# Side-chain changes in a minibinder against a Campylobacterales Hsp70 family protein

The target was an Hsp70 family protein from Campylobacterales.

Target sequence: GLSDSEIEKMVKDAELHKEEDARKKEVIEARNQADSLAHQTQKSLDEHKTNLNENDANEIQNAINALKECVKNDNATKVELEDKTKLLAQAAQKLGEAMANKNNAEQPKKKDDDVIDAEVE

Starting binder sequence: PSPPVRLLRRTLRRLRRAKAGEVSEEAAEIITIPAKAKVIAYGDDEDEDIKRLVRQLRELLRQ

Folding the sequences together gives this model.
């Protein structure tokens, strides 16, 4: 039969493989979510670009393109993916601001940006 | 709070309003974009405040 040390090695090896598989799955899921997000953002940009100045629309388009390039790159790291997604998040806030201006019913929230960030729930 | 925490809190508040039906359907669609982006970007952050905020974003996005 197997020694106790042999059994311990088999259990440890199984745990390492499980961890590797979980990390690979997380990267695949993040890439799929990023790809879906890039498409959603492109659709929203196209629908609302008349509410944006040229610089804002270009910034959003550039963030979309950078994320799409990252998703297509099989060698892209999770950090690269996260960085491009942060850029998209920043650019996408401008879509929300454009919606506020379009409706006129929503008040500018510049105080809320600073005050809200200072509050703890 | 740090700048990522402030951005996440703002995003979370806006997403809560959208899920409660307090904004237009058009605005609700737009609000999900930065929420999804922040879940992806900050999903592995080790900061406990960021982890908590991302978890709350994930929960709302599943609804």
């Amino acid at each position: 039969g197997l020694s106790d040390s042999e059994i311990e090695k088999m259990v440890k090896d199984a745990e390492l493989h499980k961890e590797e598989d979980a990390r690979k799955k997380e990267v695949i899921e993040a890439r799929n979510q990023a790809d879906s997000l890039a498409h959603q953002t492109q659709k929203s940009l196209d629908e609302h670009k008349t509410n944006l100045n040229e610089n804002d629309a270009n910034e959003i388009q550039n963030a979309i393109n950078a994320l799409k390039e990252c998703v297509k790159n099989d060698n892209a790291t999770k950090v690269e993916l996260e960085d491009k997604t942060k850029l998209l998040a920043q650019a996408a806030q401008k879509l929300g601001e454009a919606m506020a201006n379009k409706n006129n019913a929503e008040q500018p929230k510049k105080k809320d940006d600073d005050v809200i960030d200072a509050e703890v729930e | 709070p740090s700048p990522p925490v402030r951005l996440l809190r703002r995003t979370l508040r806006r997403l809560r309003r959208a899920k409660a039906g307090e904004v237009s359907e058009e605005a609700a669609e737009i609000i999900t974009i930065p929420a999804k982006a922040k879940v992806i970007a900050y999903g592995d952050d080790e900061d406990e405040d960021i982890k908590r905020l991302v978890r709350q974003l994930r929960e709302l996005l599943r609804q």

All structures and effects described here were computed rather than measured, and they remain plausible but untested predictions.

## Glutamine in place of Leu7

When glutamine was introduced in place of Leu7 in the starting binder, predicted binding to the target improved. Neither side chain held a steady contact with the target from this position in the first helix, so the contacts did not explain the gain. The variant became the running best, and Gln7 was carried forward.

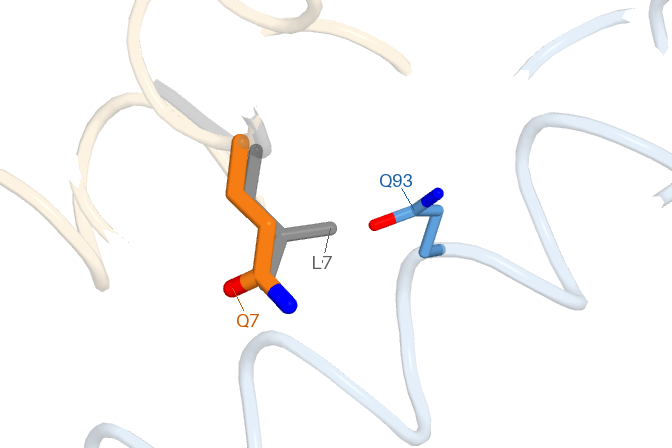
Glutamine in place of binder Leu7 near target Gln93, with the old side chain in gray, the new one in orange and the target in blue. Dashes in these pictures mark polar contacts in a single prediction; the discussion ignores those that don't recur across predictions.

## Tyrosine in place of Arg6

Tyrosine in place of Arg6 on the binder left predicted binding about level with the running best. Like the arginine, the aromatic ring found no lasting partner on the target, which suggested that this first-helix position contributed little to the interface. Arg6 was retained.

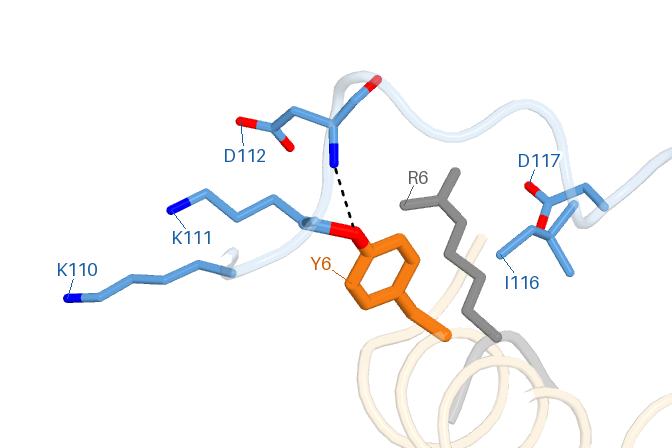
Tyrosine in place of binder Arg6, with target Lys110, Lys111, Asp112, Ile116 and Asp117.

## Serine in place of Ala41

Carrying serine in place of Ala41, the binder was predicted to bind far worse than the running best. The alanine, in the second helix, had rested against target Thr85 and Lys86, whereas the variant could not be placed on the target with confidence. Serine is only a little larger, but its hydroxyl may have been costly to bury, and it favors a helix less. Ala41 stayed.

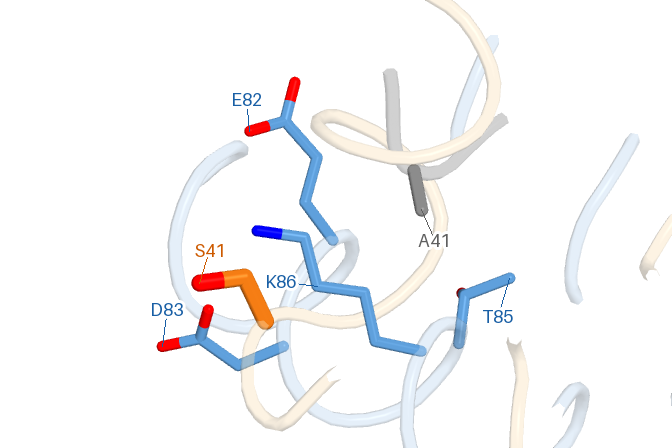
Serine in place of binder Ala41, overlaid on the earlier pose, with target Glu82, Asp83, Thr85 and Lys86.

## Threonine in place of Ile40

According to the model, threonine in place of Ile40 likely diminished binding greatly. From the second helix, the isoleucine had lain against target Gln33, Leu37 and Thr85; with threonine, no reliable bound arrangement emerged. The shorter, more polar side chain probably covered too little of this patch, particularly the nonpolar Leu37. The change was discarded.

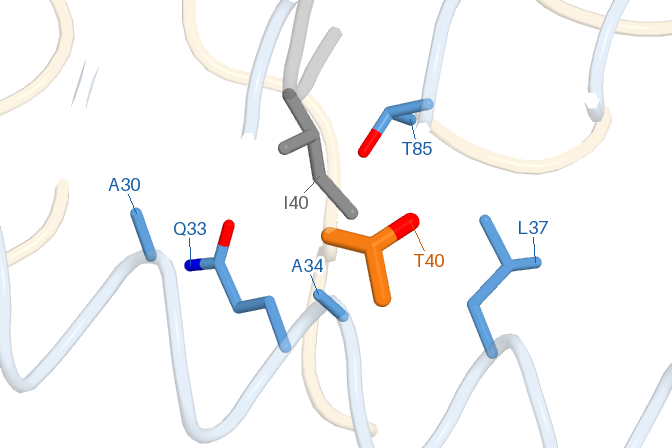
Threonine in place of binder Ile40, overlaid on the earlier pose, with target Ala30, Gln33, Ala34, Leu37 and Thr85.

## Leucine in place of Glu26

The variant with leucine in place of Glu26 was expected to bind the target much less strongly than the running best. Early in the binder's second helix, the glutamate had hydrogen-bonded to target His48 and leaned against both His48 and Met99. The variant's position on the target was uncertain. Leucine could supply nonpolar surface but no polar tip, which may have mattered beside the histidine. Glu26 was kept.

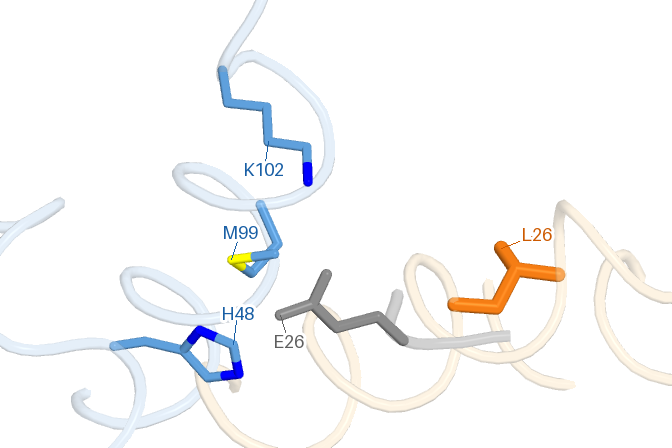
Leucine in place of binder Glu26, overlaid on the earlier pose, with target His48, Met99 and Lys102.

## Phenylalanine in place of Ala41

Per the model, phenylalanine in place of Ala41 probably lowered affinity sharply. No dependable complex was obtained, and the ring was presumably too large for the space alanine had occupied against target Thr85 and Lys86. Together with the serine result, this suggested a need for a side chain both small and nonpolar. Alanine again remained.

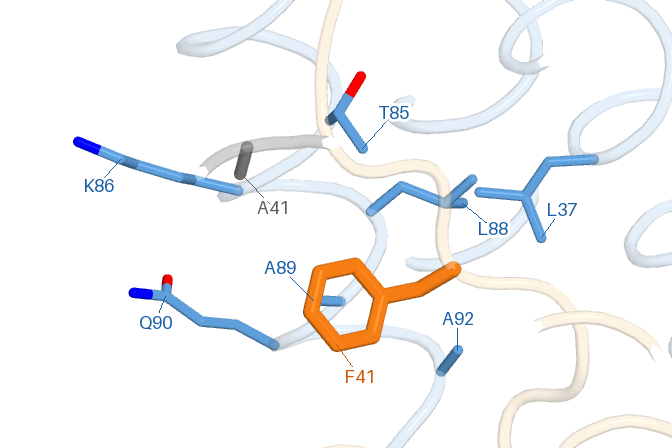
Phenylalanine in place of binder Ala41, overlaid on the earlier pose, with target Leu37, Thr85, Lys86, Leu88, Ala89, Gln90 and Ala92.

## Aspartate in place of Glu26

When aspartate was put in place of the binder's Glu26, predicted binding declined steeply. The negative charge was preserved, yet the model could not settle on a bound structure. Being one methylene shorter, aspartate may have reached target His48 and Met99 poorly. Taken with leucine, it implied that length and a polar end were both useful here, and Glu26 was retained.

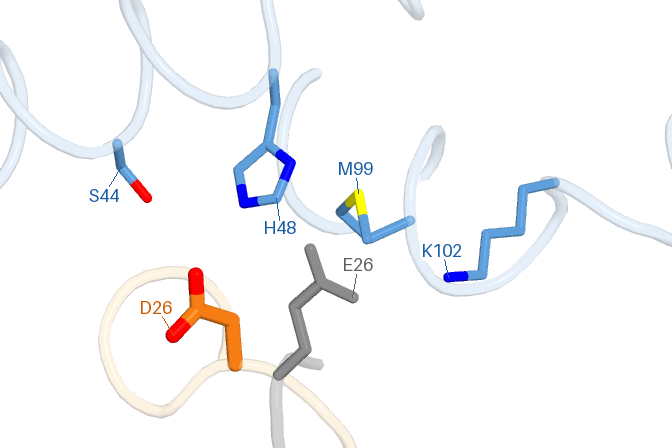
Aspartate in place of binder Glu26, overlaid on the earlier pose, with target Ser44, His48, Met99 and Lys102.

## Lysine in place of Ile33

Lysine in place of Ile33 on the binder sent computed binding far below that of the running best. The isoleucine had sat in the middle of the second helix, fitted against target Leu37, Gln40, Thr41 and Ala92. The lysine variant had no trustworthy placement, probably because this uncharged surface offered nothing to offset a buried positive charge. Ile33 stayed.

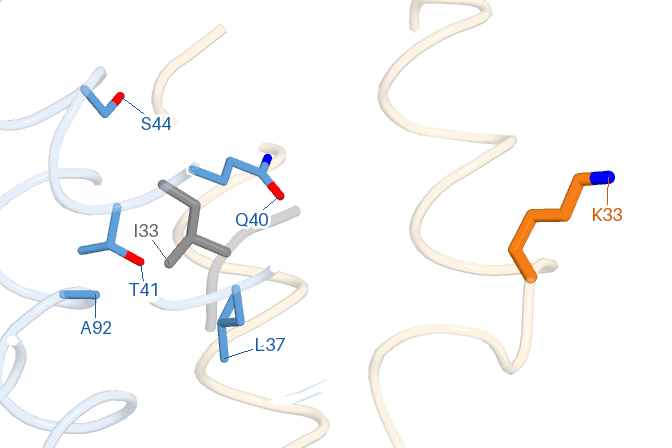
Lysine in place of binder Ile33, overlaid on the earlier pose, with target Leu37, Gln40, Thr41, Ser44 and Ala92.

## Aspartate in place of Glu29

Carrying aspartate in place of Glu29, the binder was expected to bind much worse than the running best. The glutamate had only grazed target Gln40, so its contacts did not account for the variant's lack of a well-defined complex. Aspartate's weaker preference for helices might have unsettled the second helix. The change was dropped.

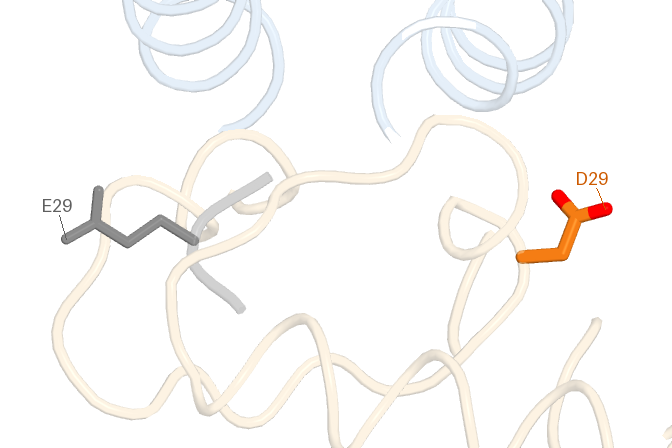
Aspartate in place of binder Glu29, overlaid on the earlier pose, with no target residue close enough to be drawn.

## Phenylalanine in place of Arg9

From what the model indicated, phenylalanine in place of Arg9 likely weakened binding severely. This first-helix arginine had touched target Val120 in the starting design but had no steady contact in the running best. No confident arrangement was found for the variant, a result the contacts left unexplained. Arg9 was kept.

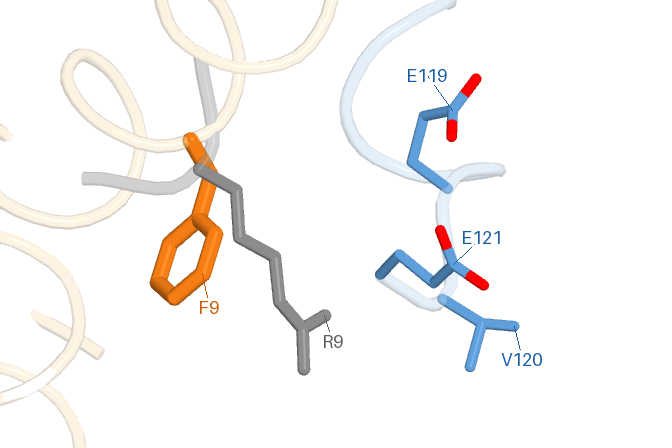
Phenylalanine in place of binder Arg9, overlaid on the earlier pose, with target Glu119, Val120 and Glu121.

## Alanine in place of Pro34

The variant with alanine in place of Pro34 was predicted to bind the target more strongly than the running best. The proline had merely brushed target Ala89 and Ala92, whereas the alanine nestled against Ala92 and Gln93. Proline lacks the backbone amide hydrogen that helps hold a helix together, so its removal may have let the second helix seat more regularly.

Contacts also shifted elsewhere. Binder Thr11 and Glu29 gained hydrogen bonds to target Gln93 and Ser44, respectively, and binder Val23 met target Ala100. Binder Glu26 lost its hydrogen bond to target His48 and its contact with Met99, while binder Ile30 lost contact with His48. That hydrogen bond was therefore apparently dispensable in this setting. The variant became the running best, with Gln7 and Ala34.

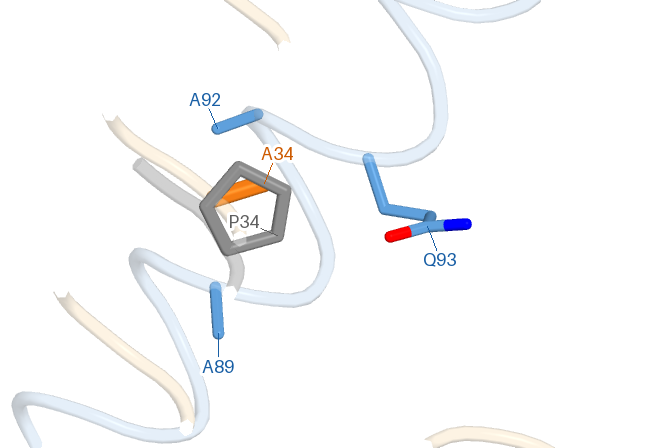
Alanine in place of binder Pro34, with target Ala89, Ala92 and Gln93.

## Tyrosine in place of Ala37

Per the model, tyrosine in place of Ala37 probably reduced affinity by a wide margin. The binder's alanine had faced target Ala89, and the variant could not be positioned reliably. Two opposed alanines allow helices to approach closely, and a bulky ring would likely have forced them apart. Ala37 remained.

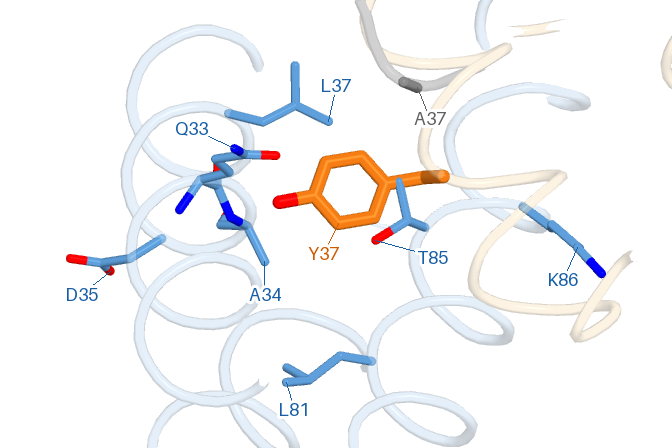
Tyrosine in place of binder Ala37, overlaid on the earlier pose, with target Gln33, Ala34, Asp35, Leu37, Leu81, Thr85 and Lys86.

## Lysine in place of Gln7

When lysine was introduced in place of the binder's Gln7, predicted binding declined. Neither residue engaged the target steadily, so the contacts again gave no explanation. Glutamine had now fared better than both leucine and lysine, perhaps through an indirect effect on the arginine-rich first helix, and it was retained.

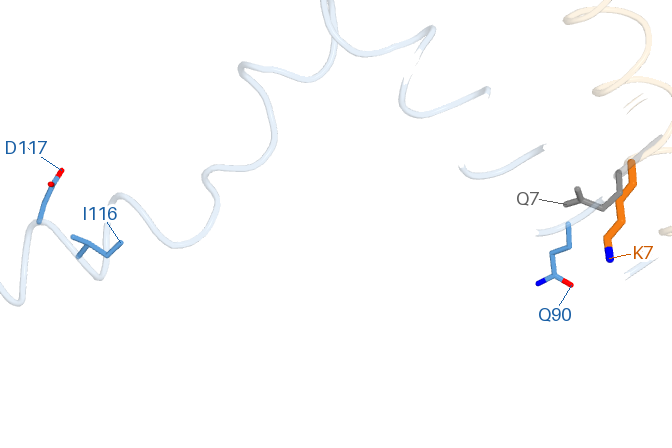
Lysine in place of binder Gln7, with target Gln90, Ile116 and Asp117.

## Phenylalanine in place of Ile30

Phenylalanine in place of Ile30 on the binder raised predicted binding above that of the running best. From the second helix, the isoleucine had contacted target Ala92, Leu95, Gly96 and Met99. The ring kept Leu95 and Met99, gave up the other two, and reached Ser44, His48 and Ile60. It appeared to fill a largely hydrophobic pocket between the target's helices more completely.

Nearby, binder Glu26 regained contact with target Met99, binder Ile33 met target Ala92, and binder Ala34 met target Ala89. Phe30 was carried forward with Gln7 and Ala34 in the new running best.

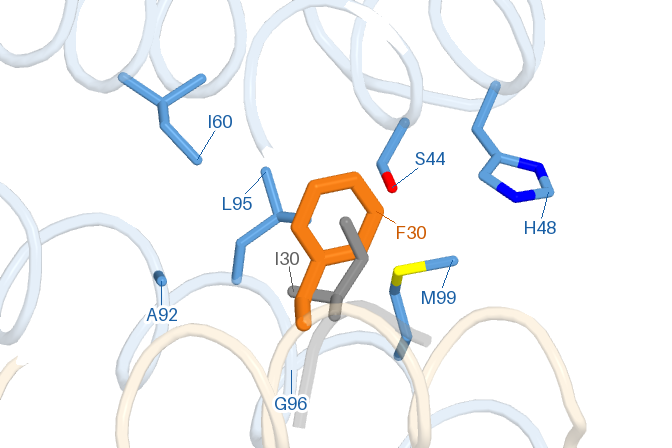
Phenylalanine in place of binder Ile30, with target Ser44, His48, Ile60, Ala92, Leu95, Gly96 and Met99.

## Lysine in place of Arg9

Carrying lysine in place of Arg9, the binder was predicted to bind much like the running best. The arginine by then lay against target Val120 again, while the lysine made no steady contact, so that interaction seemed to be worth little. Given the phenylalanine result, a flexible, positive side chain may have mattered more than any particular contact. Arg9 stayed.

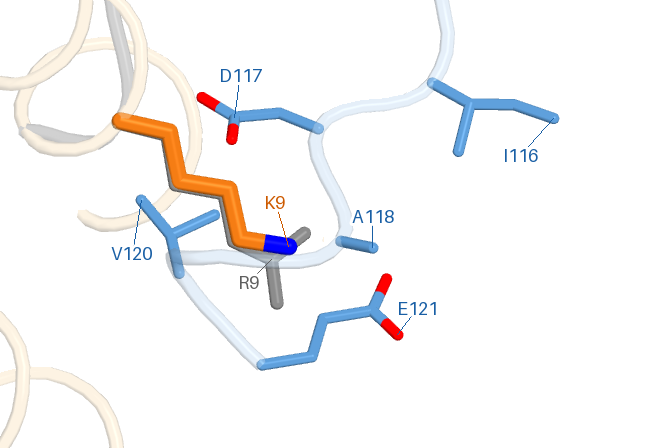
Lysine in place of binder Arg9, with target Ile116, Asp117, Ala118, Val120 and Glu121.

## Histidine in place of Arg14

According to the model, histidine in place of Arg14 likely had little effect on binding. The first-helix arginine had lain against target Glu97 and formed a salt bridge with it; histidine kept only the close contact. Binder Arg10 came to rest against Glu97, possibly compensating, while binder Ala34 and Asp44 lost their packing against target Ala89 and Lys78, respectively. The change was not adopted.

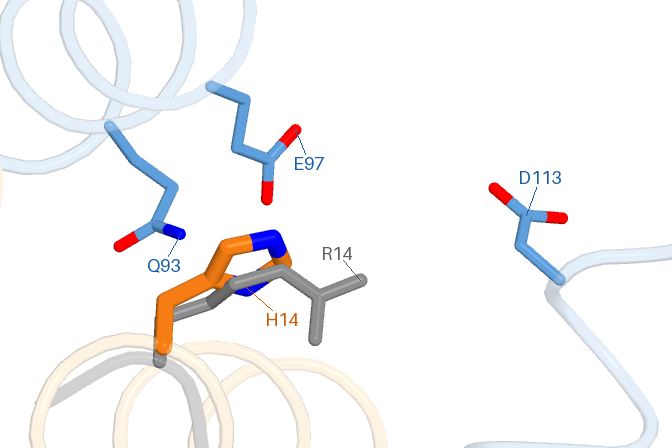
Histidine in place of binder Arg14, with target Gln93, Glu97 and Asp113.

## The resulting design and the target's preferences

The best design overall carried glutamine in place of Leu7, phenylalanine in place of Ile30 and alanine in place of Pro34. It was predicted to bind far better than the starting binder, through a confidently modelled interface.

Final binder sequence: PSPPVRQLRRTLRRLRRAKAGEVSEEAAEFITIAAKAKVIAYGDDEDEDIKRLVRQLRELLRQ

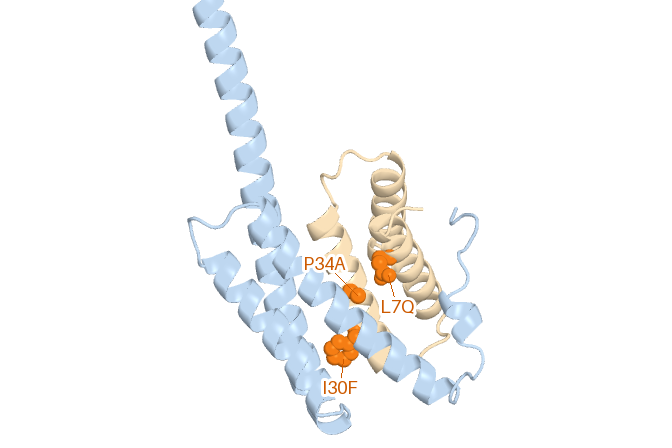
The whole final complex, with the target in pale blue, the binder in pale orange and the side chains that differ from the start as orange spheres.

The binder's second helix carried most of the interface, and the predictions favored nonpolar side chains sized to each site along it. Phenylalanine suited position 30, in the pocket lined by target His48, Ile60, Leu95 and Met99. Isoleucine suited position 33, against target Thr41 and Ala92, and position 40, against target Gln33, Leu37 and Thr85. Alanine was preferred at 34, 37 and 41, facing the target helix that runs from Thr85 to Gln93.

At the polar margin, the predictions favored glutamate at binder position 26, beside target His48 and Met99, and at 29, which ultimately hydrogen-bonded to target Ser44 and His48. The first helix was more tolerant, accepting tyrosine at 6, lysine at 9 and histidine at 14, although glutamine was preferred at 7.

The predictions argued against proline at binder position 34, bulky rings at 37 and 41, charge at 33, small hydroxyl-bearing residues at 40 and 41, aspartate at 26 or 29, leucine at 26 and phenylalanine at 9.